# Designing an antibody against a DUF6265 domain-containing protein

Target, a DUF6265 domain-containing protein from Sphingomonadales: MHRQYWIASTACMALALPASAQESDLGWLVGKWCTEKSEAARTTTCETWTPIGNGVMRGLGKTLHERYITIDEQMEIRRDGEGFVLHSEPIRQKPTNFFARGVQPAMAVRFENRAHDYPQVVRYWREGDMLMAEISLADGSKPRRWTYRREPVPE

Starting Fv, numbered sequentially along each chain (H: heavy, L: light; unprefixed residues are the target's): VH: QVQLVQSGAEVKKPGASVKVSCKASGYTDDDYGITWVRQAPGQGLEWMGWIDPYIGSTNYAQRLQGRVTMTTDTSTSTAYMELRSLRSDDTAVYYCARHKALGLNGAIVWFDPWGQGTLVTVSS VL: DIQMTQSPSSLSASVGDRVTITCRASQSIRNYLNWYQQKPGKAPKLLISAASVLESGVPSRFSGSGSGTDFTLTISSLQPDDFATYYCQQAYGSEFTFGQGTKLEIK

Modelled complex:
Amino acid sequence: MHRQYWIASTACMALALPASAQESDLGWLVGKWCTEKSEAARTTTCETWTPIGNGVMRGLGKTLHERYITIDEQMEIRRDGEGFVLHSEPIRQKPTNFFARGVQPAMAVRFENRAHDYPQVVRYWREGDMLMAEISLADGSKPRRWTYRREPVPE
Amino acid sequence: QVQLVQSGAEVKKPGASVKVSCKASGYTDDDYGITWVRQAPGQGLEWMGWIDPYIGSTNYAQRLQGRVTMTTDTSTSTAYMELRSLRSDDTAVYYCARHKALGLNGAIVWFDPWGQGTLVTVSS
Amino acid sequence: DIQMTQSPSSLSASVGDRVTITCRASQSIRNYLNWYQQKPGKAPKLLISAASVLESGVPSRFSGSGSGTDFTLTISSLQPDDFATYYCQQAYGSEFTFGQGTKLEIK
């Protein structure tokens, strides 16, 4: 399906490739991304990713709970050869590195650390206007997934 | 609405083991865990540990390491806490509670709802 | 291991009084603190999560505040139903420890 659409509209072909295929900076990940509010937990989870600056792309995980905001995780993505390293510093947990080796697919990145007990894989990818995030074991088992929508920039 | 129903009261001798059950009803989402808390007569609450049934990981209070085992049976939505080598000071009401967490890594944690409690009496 | 110290251990108050219970952590726990109410013979009931977030169904006379090491539970106008023991509980460390409790008696 996806490869069949690749040739479709002339405008889409010309526009997307130079900018959106910029694997080098993961520009498609940039923004403030939030889940829909969970009524059971009364929360919204957000990830904010900055454009790359000085070789580093910074990420911040937050939870909004009844107008209170907590910082859950600080993250950085750095270039490592043709790939990337995700450095994750979750609240109360040891910092951990995950590796995306080599060139990544368009609008997707897969970070892995098989030496970690859980998760061993962290994935981000786009589905239309949404950002998907998933963690799992290396074989894809025990997945946990978040569906994020882009938040507008505050005025 | 999720309810937690615990097994009945038990009387044990020192050196024995006890296994308390906690059945979740009205909700079958096993993405959440179960925490165990006990309360000796006239005393405060003591956290014992929790289990994440999805990944199978446990985290026990250091004071209970080696004596406690927490397990789950996801097919019956039941959690179990086993305490071995019982002493008289293990006499307490044992509570299970849903271990709720927020954020990508469980940064905010609280316990809600709670089971009704199970009295375990350890006497010679 | 994070120690939680509640104050006072017990107190008596009249209906209509403003009651304040404090909880101190041995190190910063940011806002990762919960408050529970327990009546005799009953399981604890969650009142407040994340230091200040009131649980659904809890009366608005209850409020929580604080961050870091010092936290406060306030009952703005005490009611007869508020006779109970109150516990704070930290959720910052690898173990989730409780304060020793505060018994609130109504005169």

All structures and binding effects here are computed predictions, not measurements.

## The heavy-chain loops and their light-chain neighbor

In CDR-H2, H:Y54 lies against K142 and P143 and hydrogen-bonds to both. In CDR-H3, H:L102 rests on T43 and H65. What happens with H:Y54F and H:L102F together?

Result: Predicted affinity decreases, and the candidate is dropped. No reliable pose emerges. Losing the tyrosine hydroxyl may matter, but the mutations cannot yet be separated.

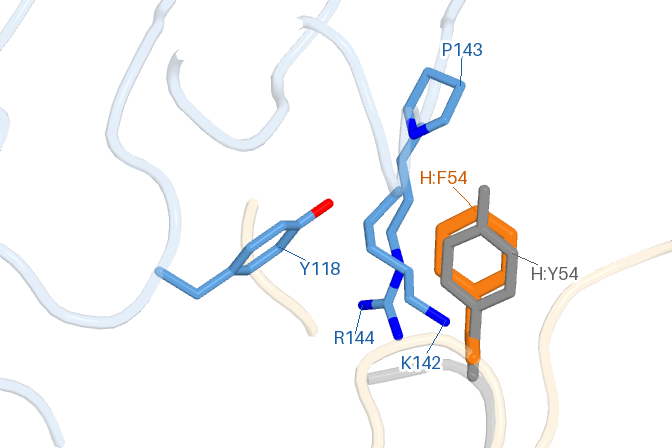
H:Y54F near K142, P143 and R144, with the old side chain gray, the new one orange and target residues blue. Throughout, dashed lines are the polar contacts of just the one model drawn; a bond that most other predictions lack is treated as absent in the text.

How does H:L102F fare alone, replacing the leucine on T43 and H65?

Result: Predicted binding is stronger, making this the best design so far. The ring reaches A41, while H:Y54 gains contact with R144 and H:W110 with H65. The larger side chain probably fits this surface better, which points to H:Y54F as the earlier liability.

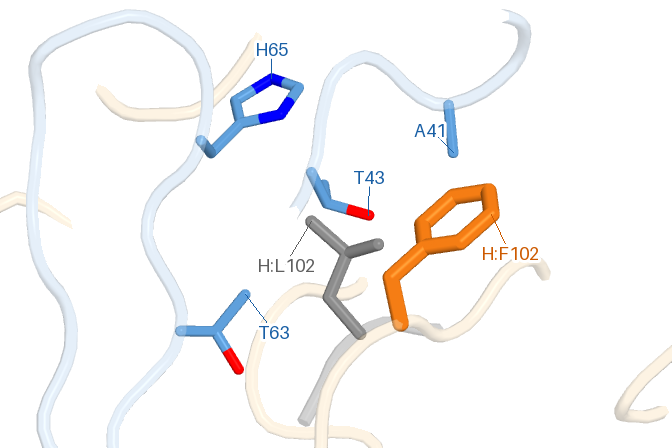
H:L102F beside A41, T43 and H65.

L:Y32, in CDR-L1, touches T70 and I91 and hydrogen-bonds to the I71 backbone. What does L:Y32Q do?

Result: Predicted affinity falls sharply, so tyrosine stays. The complex cannot be modelled with confidence. Glutamine can hydrogen-bond, but probably cannot replace the ring's broad packing surface.

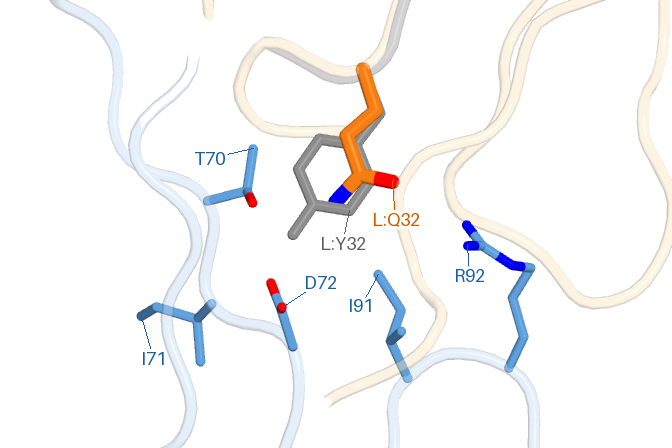
L:Y32Q overlaid on the earlier pose, near T70, I71 and I91.

H:D52, in CDR-H2, forms a salt bridge with R144. H:A107, in CDR-H3, sits against D72 and bonds to R92 through its backbone. How do H:D52R and H:A107N perform together?

Result: The candidate is inferior by the score and is set aside. H:R52 finds no stable partner, while H:N107 hydrogen-bonds to R92. H:D31 takes over the R144 salt bridge, and H:L104 loses T45 and E47. Placing a positive charge beside R144 is a plausible cost, though neither mutation is isolated.

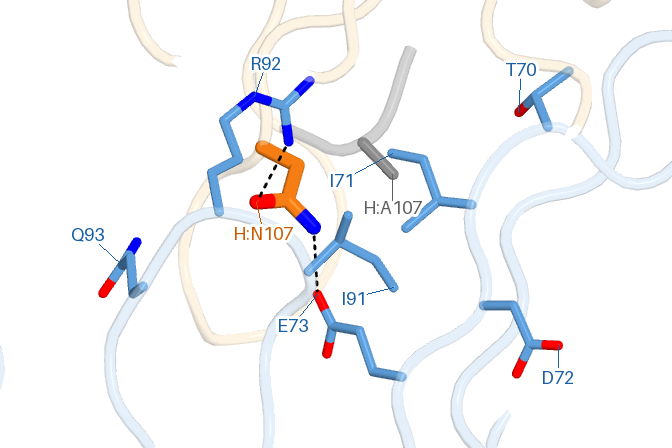
H:A107N among T70, D72, I91 and R92.

## The tip of CDR-H3

H:L104 touches T45, E47, G61 and W146, and its backbone bonds to D72. What follows from H:L104K?

Result: Predicted affinity increases, and the mutation is carried forward. Lysine forms salt bridges with E47 and E73 and a hydrogen bond to Y124, while keeping W146 and D72. H:N105 and H:A107 also gain hydrogen bonds to D72. Lysine likely suits this acidic site because its amine pairs with the glutamates while its hydrocarbon stem still covers the tryptophan.

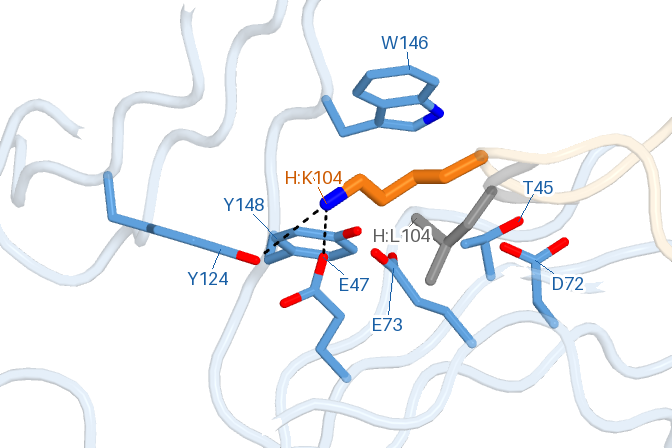
H:L104K with E47, E73, Y124 and W146.

The backbone of H:G106 hydrogen-bonds to D72 and R92. What is the effect of H:G106S?

Result: Predicted binding is weaker, so glycine remains. Serine keeps R92 but loses D72. H:N105 also loses its bonds to D72, and L:Y92 its bond to R92. The loop may need glycine's small size or backbone freedom here.

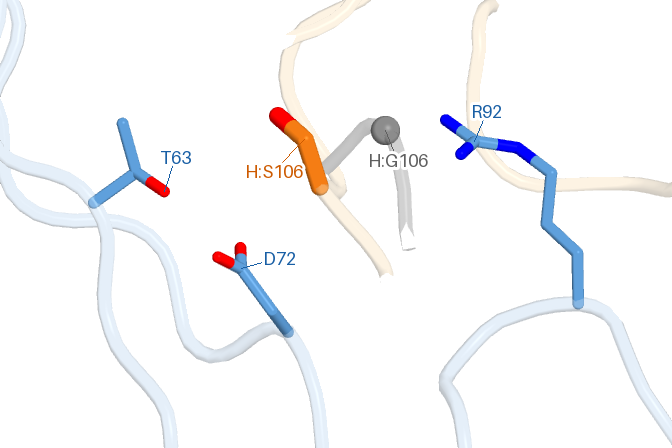
H:G106S near T63, D72 and R92.

H:N105 hydrogen-bonds to D72 and E73 and lies against P90. Farther along the loop, H:W110 contacts H65. What do H:N105G and H:W110Y do in combination?

Result: The candidate is far inferior by the score and is discarded. Its placement on the target is uncertain. Removing the amide and shrinking the ring could each contribute.

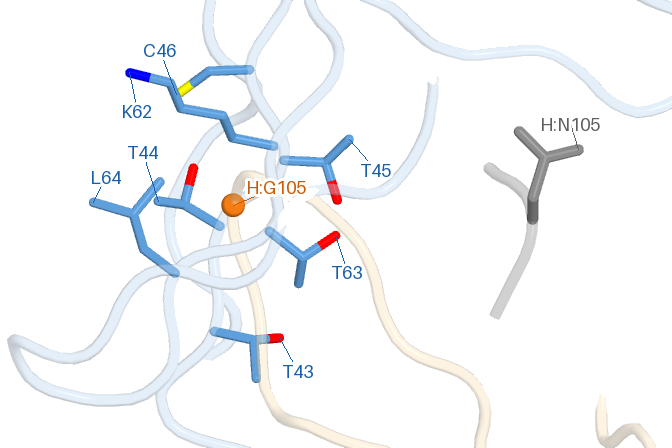
H:N105G overlaid on the earlier pose, with T43 to C46 and K62 to L64.

H:A107 now nestles against T70, D72 and I91, with backbone bonds to D72 and R92. How does H:A107G compare?

Result: Predicted affinity decreases, and alanine is retained. Glycine keeps only the R92 bond, and H:K104 and H:N105 lose their bonds to D72. The methyl group probably helps hold the whole tip in place.

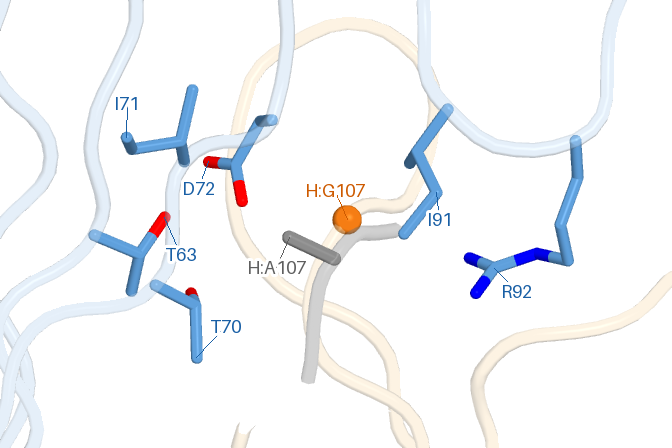
H:A107G beside T70, D72, I91 and R92.

## Where CDR-H3 meets the light chain

H:I108 covers T63, H65 and T70. In CDR-L2, L:S52 touches Y68 and hydrogen-bonds to it. What comes of H:I108V with L:S52R?

Result: This candidate is superior by the score, and both mutations join the best design so far. Valine keeps T63 and T70, and arginine lies against Y68 without the hydrogen bond. L:N31 gains hydrogen bonds to T70 and the I69 backbone. L:Y92 trades its R92 bond for contact with I91, which H:A107 releases. The light chain may settle more favorably, but neither mutation can be credited alone.

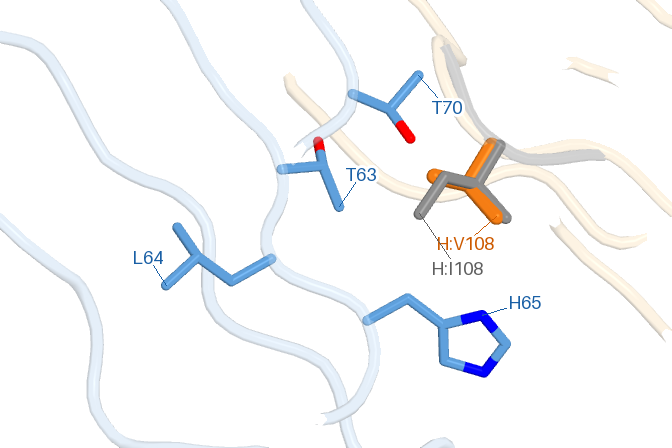
H:I108V near T63, H65 and T70.

In this updated design, H:G106 still bonds to D72 and R92 through its backbone. What does H:G106S do here?

Result: Predicted binding is much weaker, and the mutation is rejected. No dependable pose is found. Failure in both backgrounds supports the idea that this turn needs glycine.

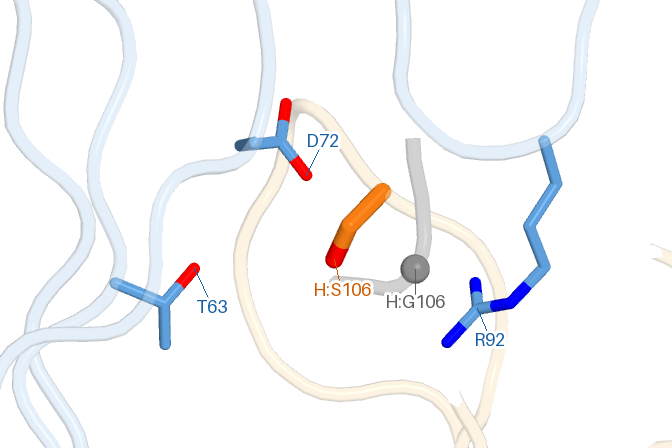
H:G106S overlaid on the earlier pose, near D72 and R92.

H:N105 retains its contacts with D72, E73 and P90. How does H:N105G fare by itself?

Result: Predicted affinity drops steeply, so asparagine stays. The pose moves, leaving glycine only grazing Q93. H:G106 and H:A107 lose their bonds to D72, and L:N31 its bond to T70. A new salt bridge between H:D31 and R144 does not compensate. The asparagine appears to anchor the loop.

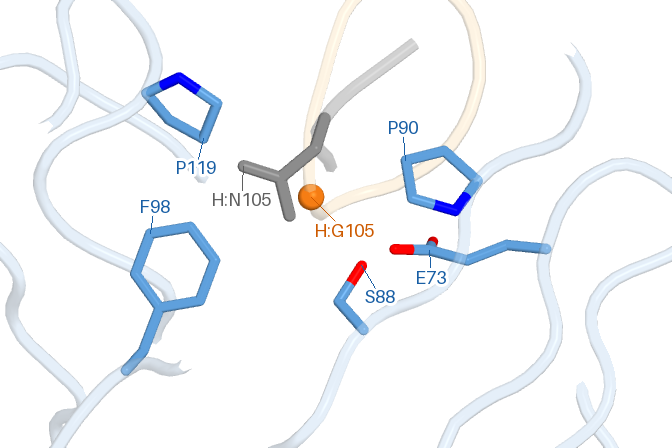
H:N105G with the old binder overlaid on the new pose, near E73, S88 and P90.

The backbone of L:A91, in CDR-L3, bonds to R92, while that of H:G106 bonds to both R92 and D72. What happens when L:A91T accompanies H:G106S?

Result: By the score, the candidate is far inferior, and it is not kept. Its binding mode is unresolved. H:G106S alone already costs heavily, so threonine's own effect is unknown.

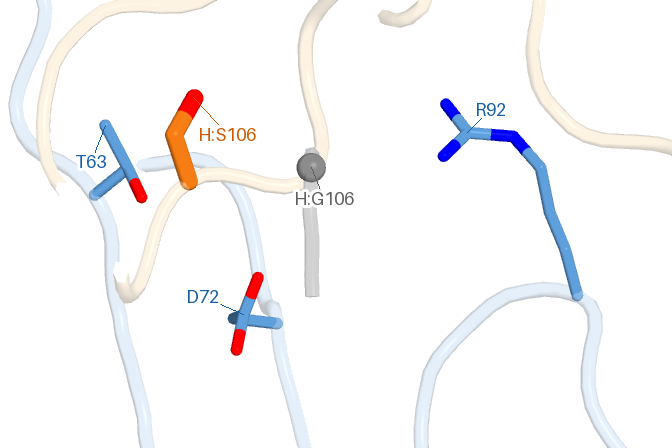
H:G106S overlaid on the earlier pose, with T63, D72 and R92.

H:V109, in CDR-H3, makes only faint contact with R92. What does H:V109I change?

Result: Predicted binding is weaker, and valine remains. Isoleucine does pack against R92, but L:N31 loses its hydrogen bond to T70. The extra bulk may nudge the light chain, so added contact need not help.

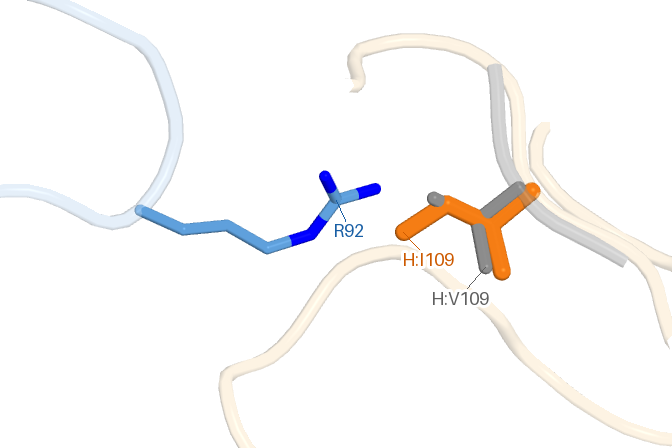
H:V109I beside R92.

H:A107 sits against D72 with backbone bonds to D72 and R92, and H:W110 rests on H65. How do H:A107G and H:W110Y perform as a pair?

Result: Predicted affinity decreases greatly, and neither is adopted. The model gives no trustworthy pose. H:A107G was unfavorable in an earlier background; H:W110Y may add to the loss but is never tested alone.

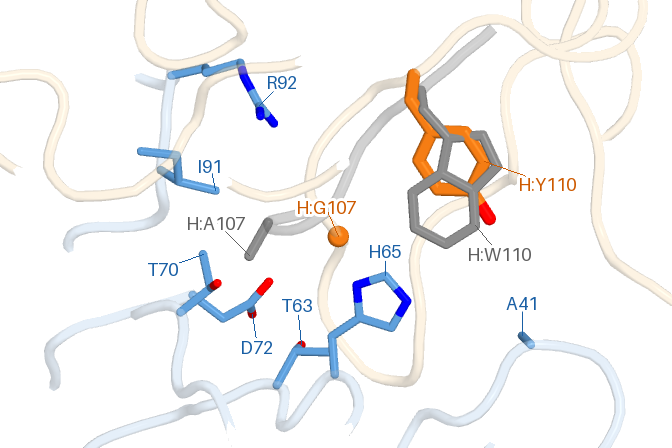
H:A107G and H:W110Y overlaid on the earlier pose, near H65, D72 and R92.

H:N105 engages D72, E73 and P90, while the L:A91 backbone holds R92. What is the outcome of H:N105G with L:A91T?

Result: Predicted binding is far weaker, leaving the best design so far unchanged. No convincing complex forms in the model. Losing the asparagine could explain this by itself, and threonine offers no evident rescue.

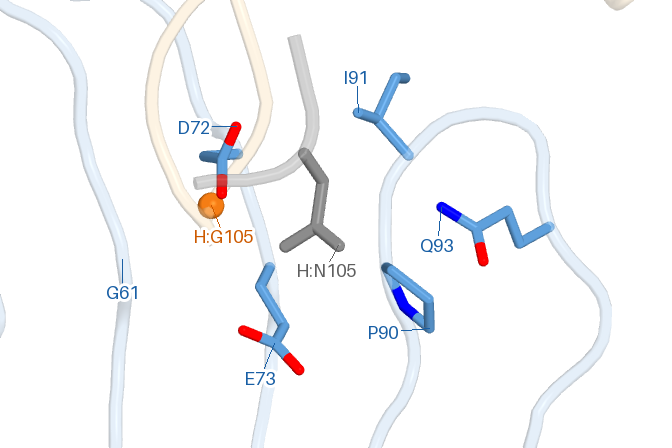
H:N105G overlaid on the earlier pose, near D72, E73 and P90.

## The whole interface

The best design overall carries H:L102F, H:L104K, H:I108V and L:S52R. Its predicted binding is much stronger than the starting antibody's, and its interface is modelled with confidence.

Final sequence: VH: QVQLVQSGAEVKKPGASVKVSCKASGYTDDDYGITWVRQAPGQGLEWMGWIDPYIGSTNYAQRLQGRVTMTTDTSTSTAYMELRSLRSDDTAVYYCARHKAFGKNGAVVWFDPWGQGTLVTVSS VL: DIQMTQSPSSLSASVGDRVTITCRASQSIRNYLNWYQQKPGKAPKLLISAARVLESGVPSRFSGSGSGTDFTLTISSLQPDDFATYYCQQAYGSEFTFGQGTKLEIK

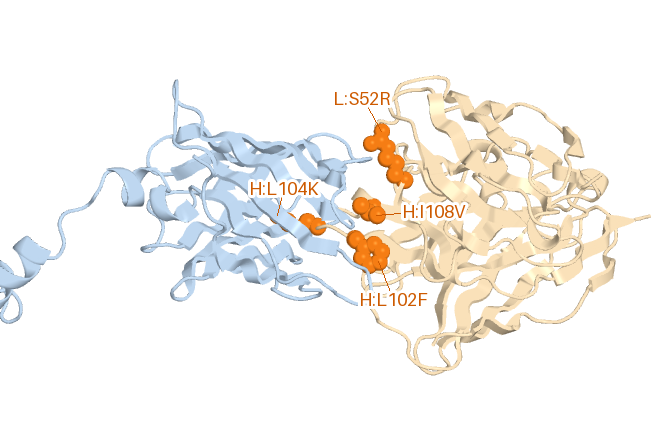
The final complex, with the target pale blue, the binder pale orange and side chains that differ from the start as orange spheres.

The predictions favor a CDR-H3 tip that grips D72 and R92, largely through its backbone. It needs lysine at H:104 to reach E47 and E73, asparagine at H:105 for D72 and E73, glycine at H:106 and alanine at H:107.

Around this tip, they favor aromatic side chains: H:F102 on A41 and T43, L:Y32 on T70 and I91, and probably H:Y54, with its hydroxyl, by K142 and P143. H:V108 on T63 and T70 and L:R52 on Y68 are supported only as a pair. The H:D52 salt bridge to R144 and the H:W110 contact with H65 look worth keeping, though neither is tested alone.

The predictions argue against glycine at H:105 or H:107, added bulk at H:106 or H:109, and replacing the L:Y32 ring with glutamine. New contacts tend not to pay when they cost the hydrogen bonds to D72 or T70.